Side-chain replacements in a minibinder against a cupin domain protein

The target is an (S)-ureidoglycine aminohydrolase cupin domain-containing protein from Actinomycetota.

Target sequence: MSHPPVVASTWQSLFDRLEDWGLKPGADSGTPMTRGCVLKTWQNVETGLWECTPGGWTVEDRPDEESVIILAGRARVTDADGTVNVISEGSTVVFPRGWYGRWDVEETIVKYYVSIR

Starting sequence of the 92-residue minibinder: SEEDERIQEAAAALQQQQVDRVEEFQANPNNIEALEQLIEQLEQLIEQYEPYADSPGKGGRLIRRFLKGAKEFLEHVKKRLKEAKEEAAKQQ

Predicted structure:
């Protein structure tokens, strides 16, 4: 017997599974509140859904590599050199391990992520 | 269960205090005395709620999640304090 895949017919169907993950630590703008749902973990990999309300924070020496598709909302991601990338529904982003930058969430973000530590 | 509901209430209180500490940080992000007091408050907050971390159920998951956030914030504030002290020393 094989184990079935983890399936959600739409990503919105996962909203009733979101759990309060609390305030984004180190927020320097607003009070960005997060919710999350872990779909699967194995070894050093985690995949799931994450929601974050408006606010901003600095990322220093990112501990994981994270592949993301933005499902809803809008944010600005600023590199250490000041380069700004606007991300919104449909955007695909890979944050490399060791990355320095910041997030500024302008409209509540929903992302699907794969995190590799 | 009634115990899990009580622990969920504790998690909500922890989270509210954490929001309060972040707002205090944002109001005075470069004041050395304020940062030192904030560090002490965060250490006390973590110590107060750490005993709940092994609780089963939803309450325990929330406590562990919120404590992780509080510990990350504490390290952030400690780093900011070190930077503020270095800045003050350069202005001597």
């Amino acid at each position: 017997m094989s184990h079935p895949p983890v399936v959600a017919s739409t990503w919105q169907s996962l909203f009733d599974r979101l759990e309060d993950w609390g305030l984004k630590p180190g927020a320097d703008s607003g009070t960005p509140m997060t919710r999350g749902c872990v779909l699967k973990t194995w070894q050093n990999v985690e995949t799931g859904l994450w929601e974050c309300t408006p606010g901003g924070w600095t990322v220093e020496d990112r501990p994981d590599e994270e592949s993301v598709i933005i499902l809803a909302g809008r944010a600005r991601v600023t590199d250490a050199d000041g380069t700004v990338n606007v991300i919104s529904e449909g955007s695909t982003v890979v944050f490399p391990r060791g990355w320095y930058g910041r997030w500024d969430v302008e409209e509540t973000i929903v992302k699907y992520y794969v995190s590799i530590r | 269960s009634e115990e899990d509901e009580r622990i969920q209430e504790a998690a909500a209180a922890l989270q509210q205090q954490q929001v309060d500490r972040v707002e205090e940080f944002q109001a005075n992000p470069n004041n050395i005395e304020a940062l030192e007091q904030l560090i002490e408050q965060l250490e006390q907050l973590i110590e107060q709620y750490e005993p709940y971390a092994d609780s089963p159920g939803k309450g325990g998951r929330l406590i562990r999640r919120f404590l992780k956030g509080a510990k990350e914030f504490l390290e952030h504030v400690k780093k900011r304090l070190k930077e503020a002290k270095e800045e003050a020393a350069k202005q001597q």

All structures and effects on binding described here are computed estimates, presumably reasonable but not measured.

The first mutant changes the binder's Leu62 to Ile and Phe66 to Met, and its predicted binding is weaker than that of the parent, here the starting design. In helix 3 of the parent, Leu62 rests against target Asp20, and Phe66 covers the strand from Asp20 through Trp21 to Gly22. Ile62 only grazes Asp20, and Met66 misses Trp21. The binder's Glu23 also leaves target Thr31, while its Lys58 reaches target Glu19 and its Arg65 pairs with target Glu46. These gains apparently do not offset the thinner cover of the strand.

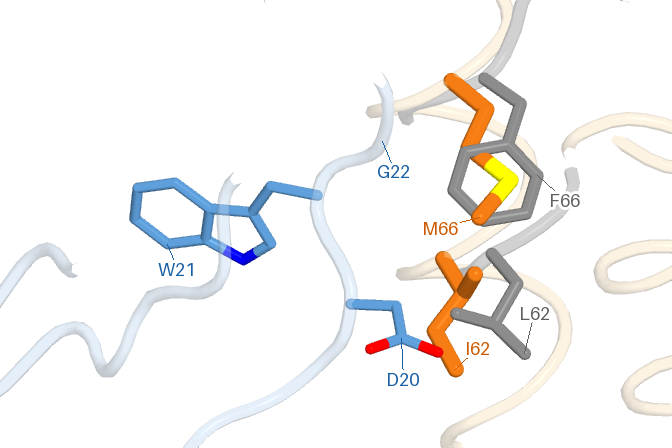
Leu62 to Ile and Phe66 to Met beside target Asp20, Trp21 and Gly22, with old side chains in gray, new ones in orange and target residues in blue. Dashes in these pictures mark polar contacts in a single prediction; the text follows the consensus of the predictions, so the two can differ.

With Leu62 to Asn and Lys79 to Ala, the complex is predicted to hold together less tightly than the parent's. The polar Asn62 keeps little of leucine's contact with target Asp20, and Ala79, further along helix 3, cannot make lysine's salt bridge to target Glu60. The binder's Arg65 gains a salt bridge to target Glu19, but either loss could outweigh it.

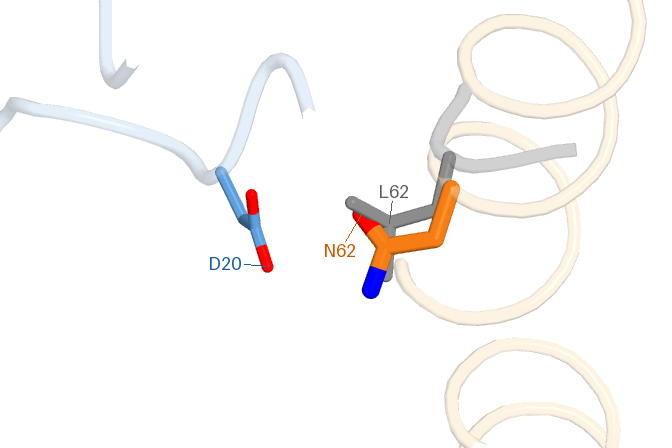
Leu62 to Asn beside target Asp20.

Gln15 to Asn likely makes the binder much looser than the parent. From helix 1, glutamine lies against target Gly22 and Met33. Asparagine, one methylene shorter, only brushes these and target Asp20 and Leu23, and the binder's Leu62 loses its contact with Asp20. This parent seems to depend on the reach of the longer side chain.

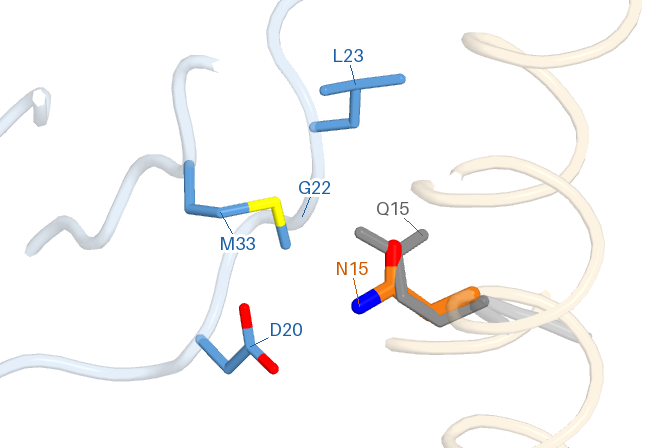
Gln15 to Asn near target Asp20, Gly22, Leu23 and Met33.

Carrying Val19 to Ser and Arg65 to Gln, the binder is expected to attach far less firmly. In the parent, Val19 of helix 1 meets target Met33, and Arg65 of helix 3 lies along target Trp21. The mutant cannot be placed reliably on the target, so its contacts are unknown. Serine offers a methionine little nonpolar surface, and glutamine lacks arginine's length and charge, so either may contribute.

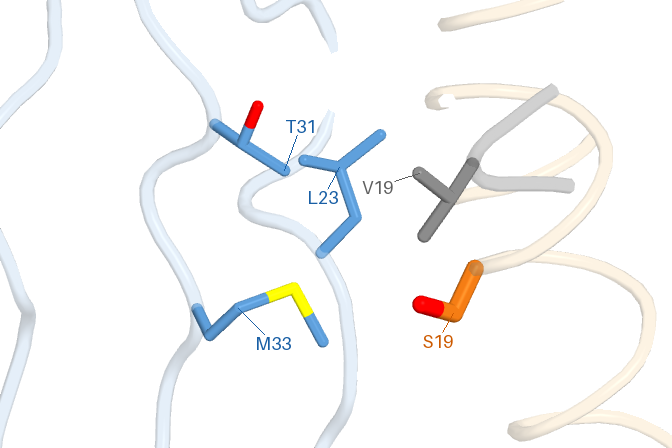
Val19 to Ser near target Leu23, Thr31 and Met33.

The predicted effect of Arg61 to Lys with Arg65 to Tyr is that binding gets much weaker. In helix 3 of the parent, Arg61 forms a salt bridge with target Glu19, one turn from the Arg65 contact with target Trp21. The mutant yields no dependable bound structure. Lysine keeps the charge but has fewer hydrogen-bond donors, while tyrosine puts a rigid, neutral ring beside an acidic strand; their effects cannot be separated.

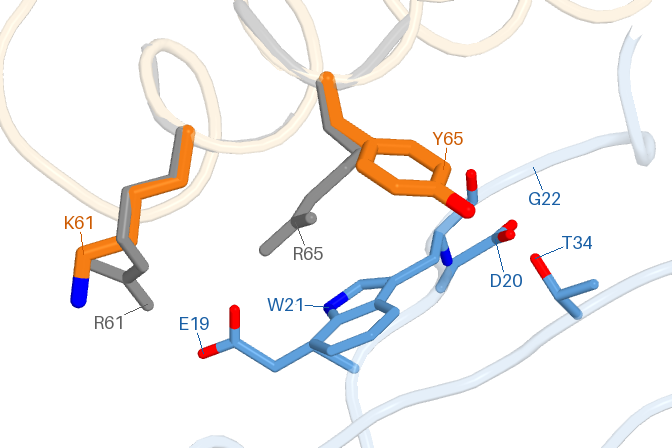
Arg61 to Lys and Arg65 to Tyr, laid onto the parent's pose, near target Glu19, Asp20 and Trp21.

For the Gln26 to Leu mutant, binding to the target probably deteriorates sharply. Gln26, in helix 1, hydrogen-bonds to the backbone of Ala27 and Gly30 in a target loop and leans on Asp28 between them. Leucine is similar in size but its side chain cannot form hydrogen bonds, and the mutant's position on the target becomes uncertain. This suggests that the amide anchors the binder to the loop.

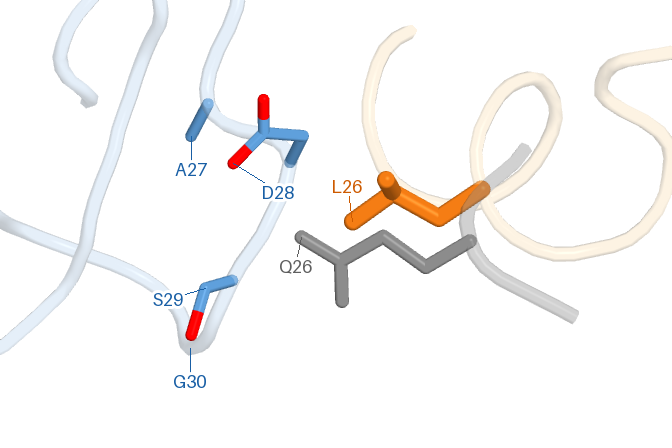
Gln26 to Leu beside the target loop from Ala27 to Gly30.

The complex with the Val22 to Phe mutant is modelled as less tight than the parent's. Val22, in helix 1, touches target Leu23, and phenylalanine keeps that contact while extending to target Ala27 and Thr31. However, the binder's Gln26 loses its hydrogen bond to Ala27 and its contact with Asp28, and the binder's Glu23 leaves Thr31. The ring appears to crowd its neighbours away from the loop.

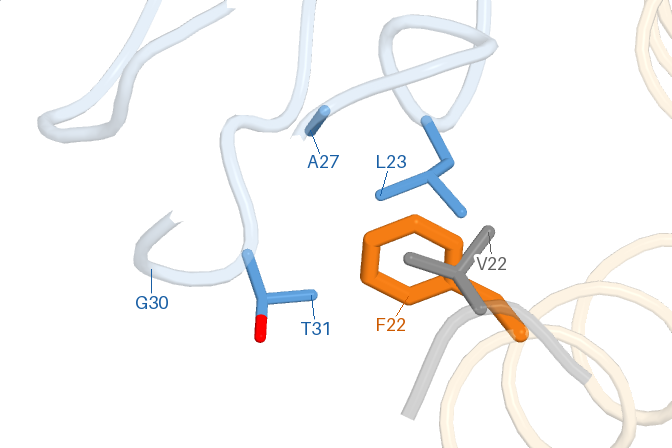
Val22 to Phe near target Leu23, Ala27, Gly30 and Thr31.

Phe66 to Lys together with Gly69 to Asp likely gives a far looser binder. In the parent, Phe66 spans target Asp20 to Gly22, and Gly69, a turn along helix 3, scarcely reaches target Pro25. No trustworthy arrangement emerges for the mutant. Removing the flat ring and placing charges against the target surface could both be costly.

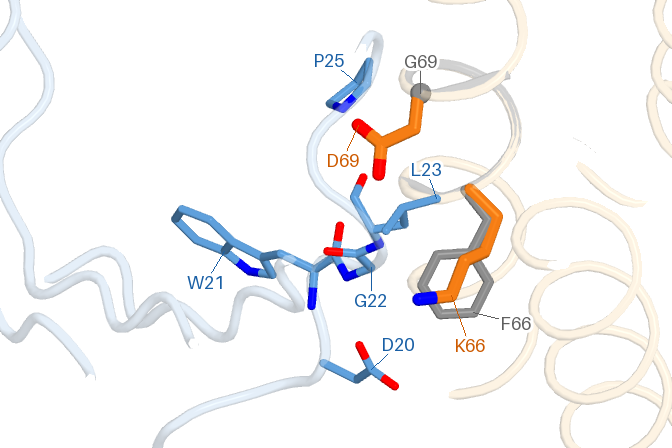
Phe66 to Lys and Gly69 to Asp, laid onto the parent's pose, near target Asp20 to Leu23 and Pro25.

With Leu62 to Val and Arg65 to Glu, the binder is predicted to attach much less firmly. The parent uses these positions to contact target Asp20 and Trp21, whereas the mutant's binding mode is unresolved. Valine has less reach than leucine, and glutamate may be repelled by target Glu19 and Asp20. Neither is tested alone, and the starting design remains the parent.

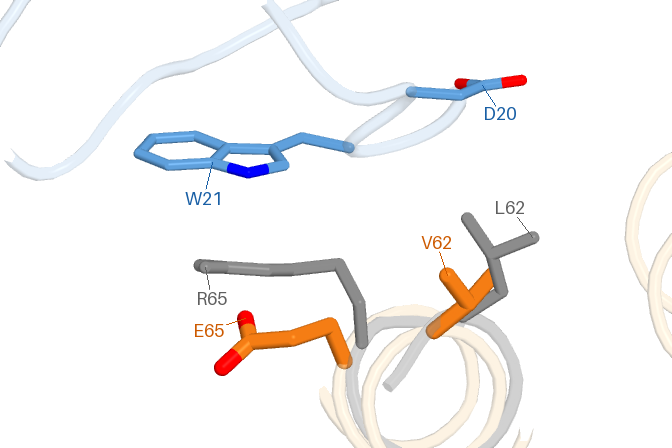
Leu62 to Val and Arg65 to Glu, laid onto the parent's pose, beside target Asp20 and Trp21.

The expected effect of Gly69 to Asn is that binding gets stronger. Where glycine hardly touches target Pro25, asparagine settles against it and hydrogen-bonds to the backbone of target Trp21. The binder's Val19 also gains contact with target Leu23. A small, neutral amide seems to fill a gap while satisfying an exposed backbone group. This mutant becomes the parent.

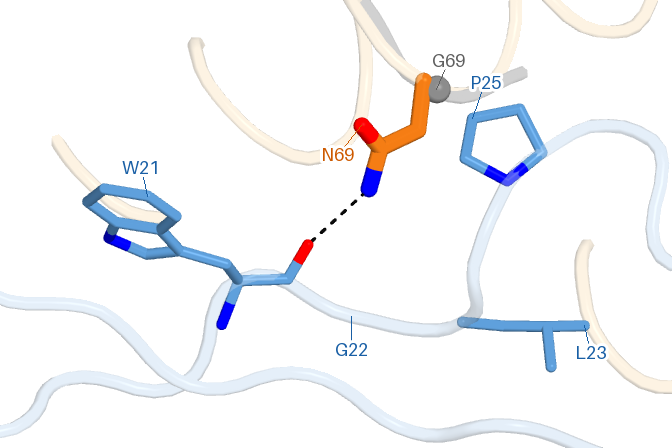
Gly69 to Asn near target Trp21, Gly22, Leu23 and Pro25.

For the mutant with Val19 to Ile and Glu23 to Ala, binding probably improves. In this parent Val19 rests on target Leu23, and the extra carbon of isoleucine lets it engage target Met33 as well. Glu23, also in helix 1, only skims target Thr31, and alanine makes no lasting contact. Fuller hydrophobic packing is a plausible cause, although removing a negative charge near an acidic target may also help. Both replacements are carried forward.

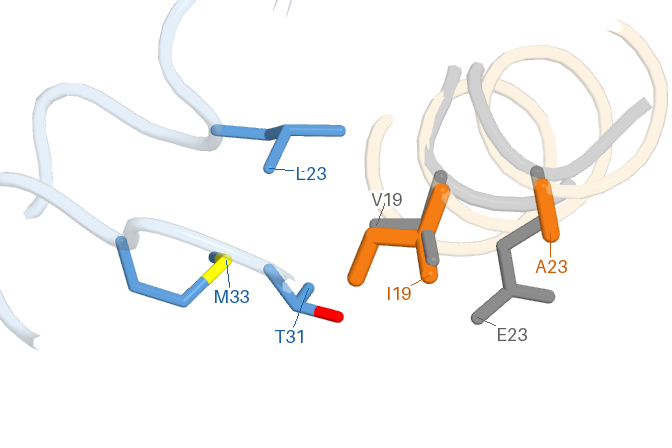
Val19 to Ile and Glu23 to Ala near target Leu23, Thr31 and Met33.

The Gln26 to His mutant is predicted to form a much less tight complex than the parent. Histidine keeps the hydrogen bond to the backbone of target Ala27 and the contacts with Ala27 and Asp28, but not the bond to Gly30. The binder's His76 also loses touch with target Gly26. The rigid ring apparently cannot bridge the loop as glutamine's flexible amide does.

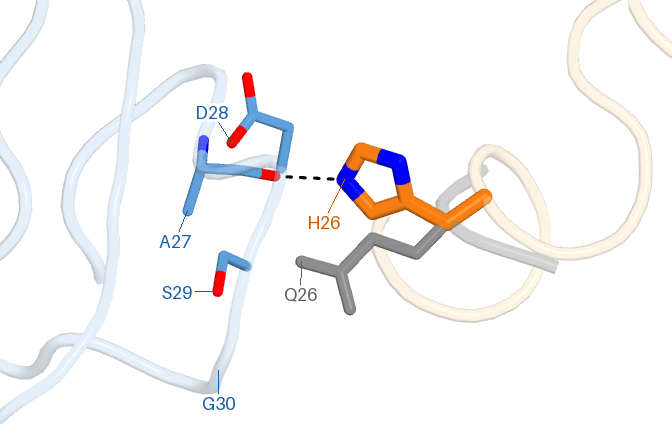
Gln26 to His beside the target loop from Ala27 to Gly30.

Ile19 to Leu with Asn69 to Gly likely leaves the binder far looser than the parent. Leucine still meets target Leu23 and Met33, but glycine gives up the hydrogen bond to target Trp21 and most of the contact with Pro25. The binder's Gln15 also separates from target Gly22. Undoing Asn69 probably explains part of the decline, and the different branching of leucine may add to it.

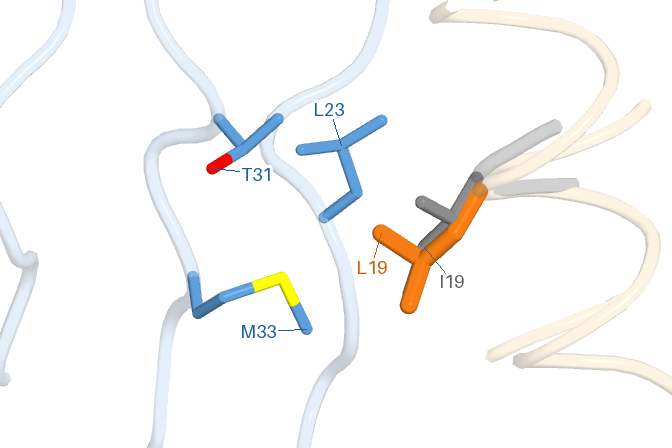
Ile19 to Leu near target Leu23, Thr31 and Met33.

Carrying Ile19 to Tyr, the binder is expected to hold the target far less firmly. Tyrosine keeps isoleucine's contact with target Leu23 but loses Met33. The disturbance spreads, as the binder's Gln15 leaves target Gly22 and Met33 and its Leu62 leaves target Asp20. The site seems too confined for so large a ring.

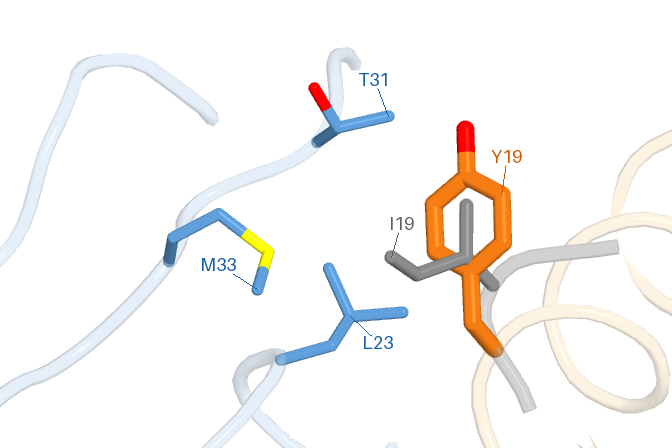
Ile19 to Tyr near target Leu23, Thr31 and Met33.

The predicted effect of Phe25 to Trp is stronger binding. Phe25, in helix 1, has no persistent contact with the target, whereas the larger indole reaches Asp28 in the loop held by the binder's Gln26. The binder's Arg80 gains a salt bridge to target Glu60, while its Gln15 loses contact with target Met33. The added loop contact and ion pair plausibly account for the gain, and this mutant becomes the parent.

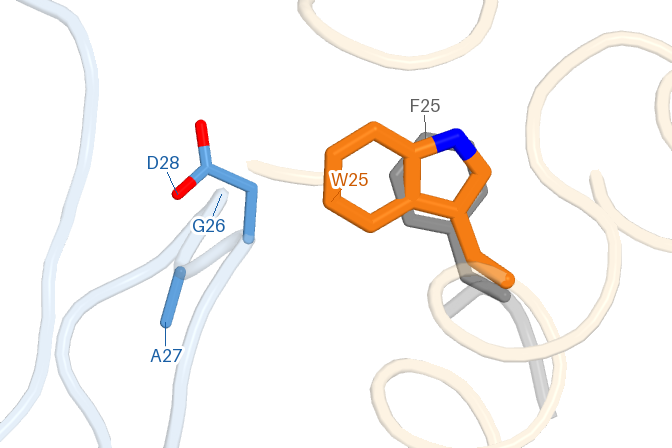
Phe25 to Trp beside target Gly26, Ala27 and Asp28.

When Gln15 to Asn is made in this parent, binding probably stays about the same. Glutamine now rests only on target Gly22, and asparagine again makes glancing contacts with target Asp20, Gly22, Leu23 and Met33. The large predicted penalty in the starting design does not recur, perhaps because Gln15 has less to lose and other residues now steady the interface. The parent keeps Gln15.

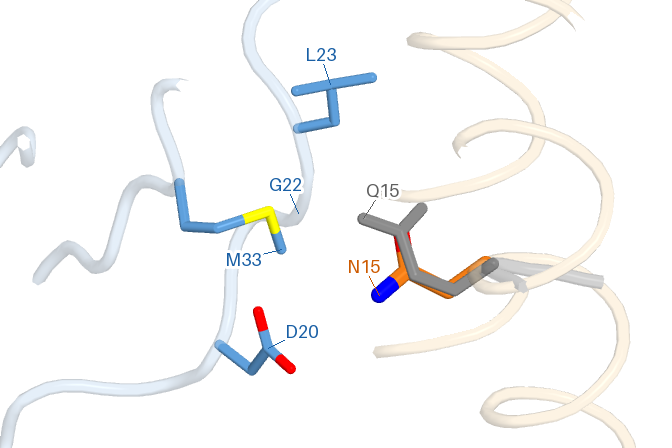
Gln15 to Asn near target Asp20, Gly22, Leu23 and Met33.

The best design overall combines Val19 to Ile, Glu23 to Ala, Phe25 to Trp and Gly69 to Asn. It is predicted to bind far better than the starting design, with a confidently modelled interface.

Final sequence: SEEDERIQEAAAALQQQQIDRVAEWQANPNNIEALEQLIEQLEQLIEQYEPYADSPGKGGRLIRRFLKNAKEFLEHVKKRLKEAKEEAAKQQ

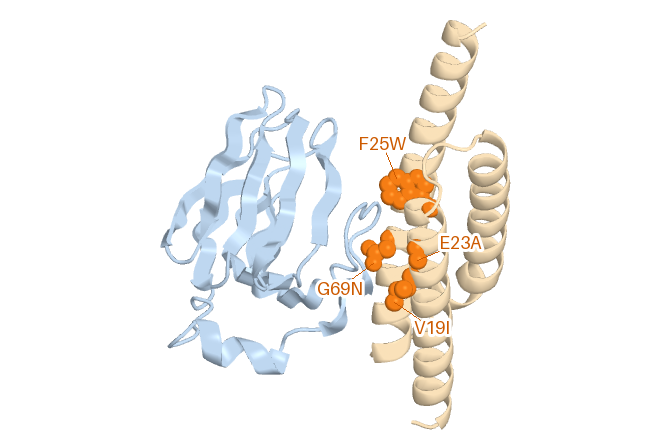
The whole final complex, with the target in pale blue, the binder in pale orange and side chains that differ from the start as orange spheres.

Against this target, the predictions favor a binder whose helices 1 and 3 follow the strand from Glu19 to Leu23 and the loop beyond it. On helix 1, they favor compact hydrophobic side chains, Ile19 and Val22, against target Leu23 and Met33, and an amide, Gln26, that bridges the backbone of target Ala27 and Gly30. A large ring suits position 25, where tryptophan reaches target Asp28. Gln15 matters less in the final design than at the start, and position 23 can be as small as alanine.

On helix 3, the predictions favor Asn69 for the backbone of target Trp21 and for Pro25. They also support keeping Leu62 and Phe66 over the strand, Arg65 along Trp21, and the positive charges of Arg61 at target Glu19 and of Lys79 and Arg80 at target Glu60, although none of these is replaced alone. The binder's Glu72, Phe73 and His76 cover target Pro25 and Gly26, and its Glu83 leaves an untested like charge close to Glu60.

The predictions argue against aromatic bulk at binder positions 19 and 22 and against replacing the amide at 26. Less directly, they disfavor shorter side chains at 62, loss of the ring at 66, and acidic residues at 65 or 69. Added contacts appear worthwhile when they leave the backbone hydrogen bonds and neighbouring packing largely intact.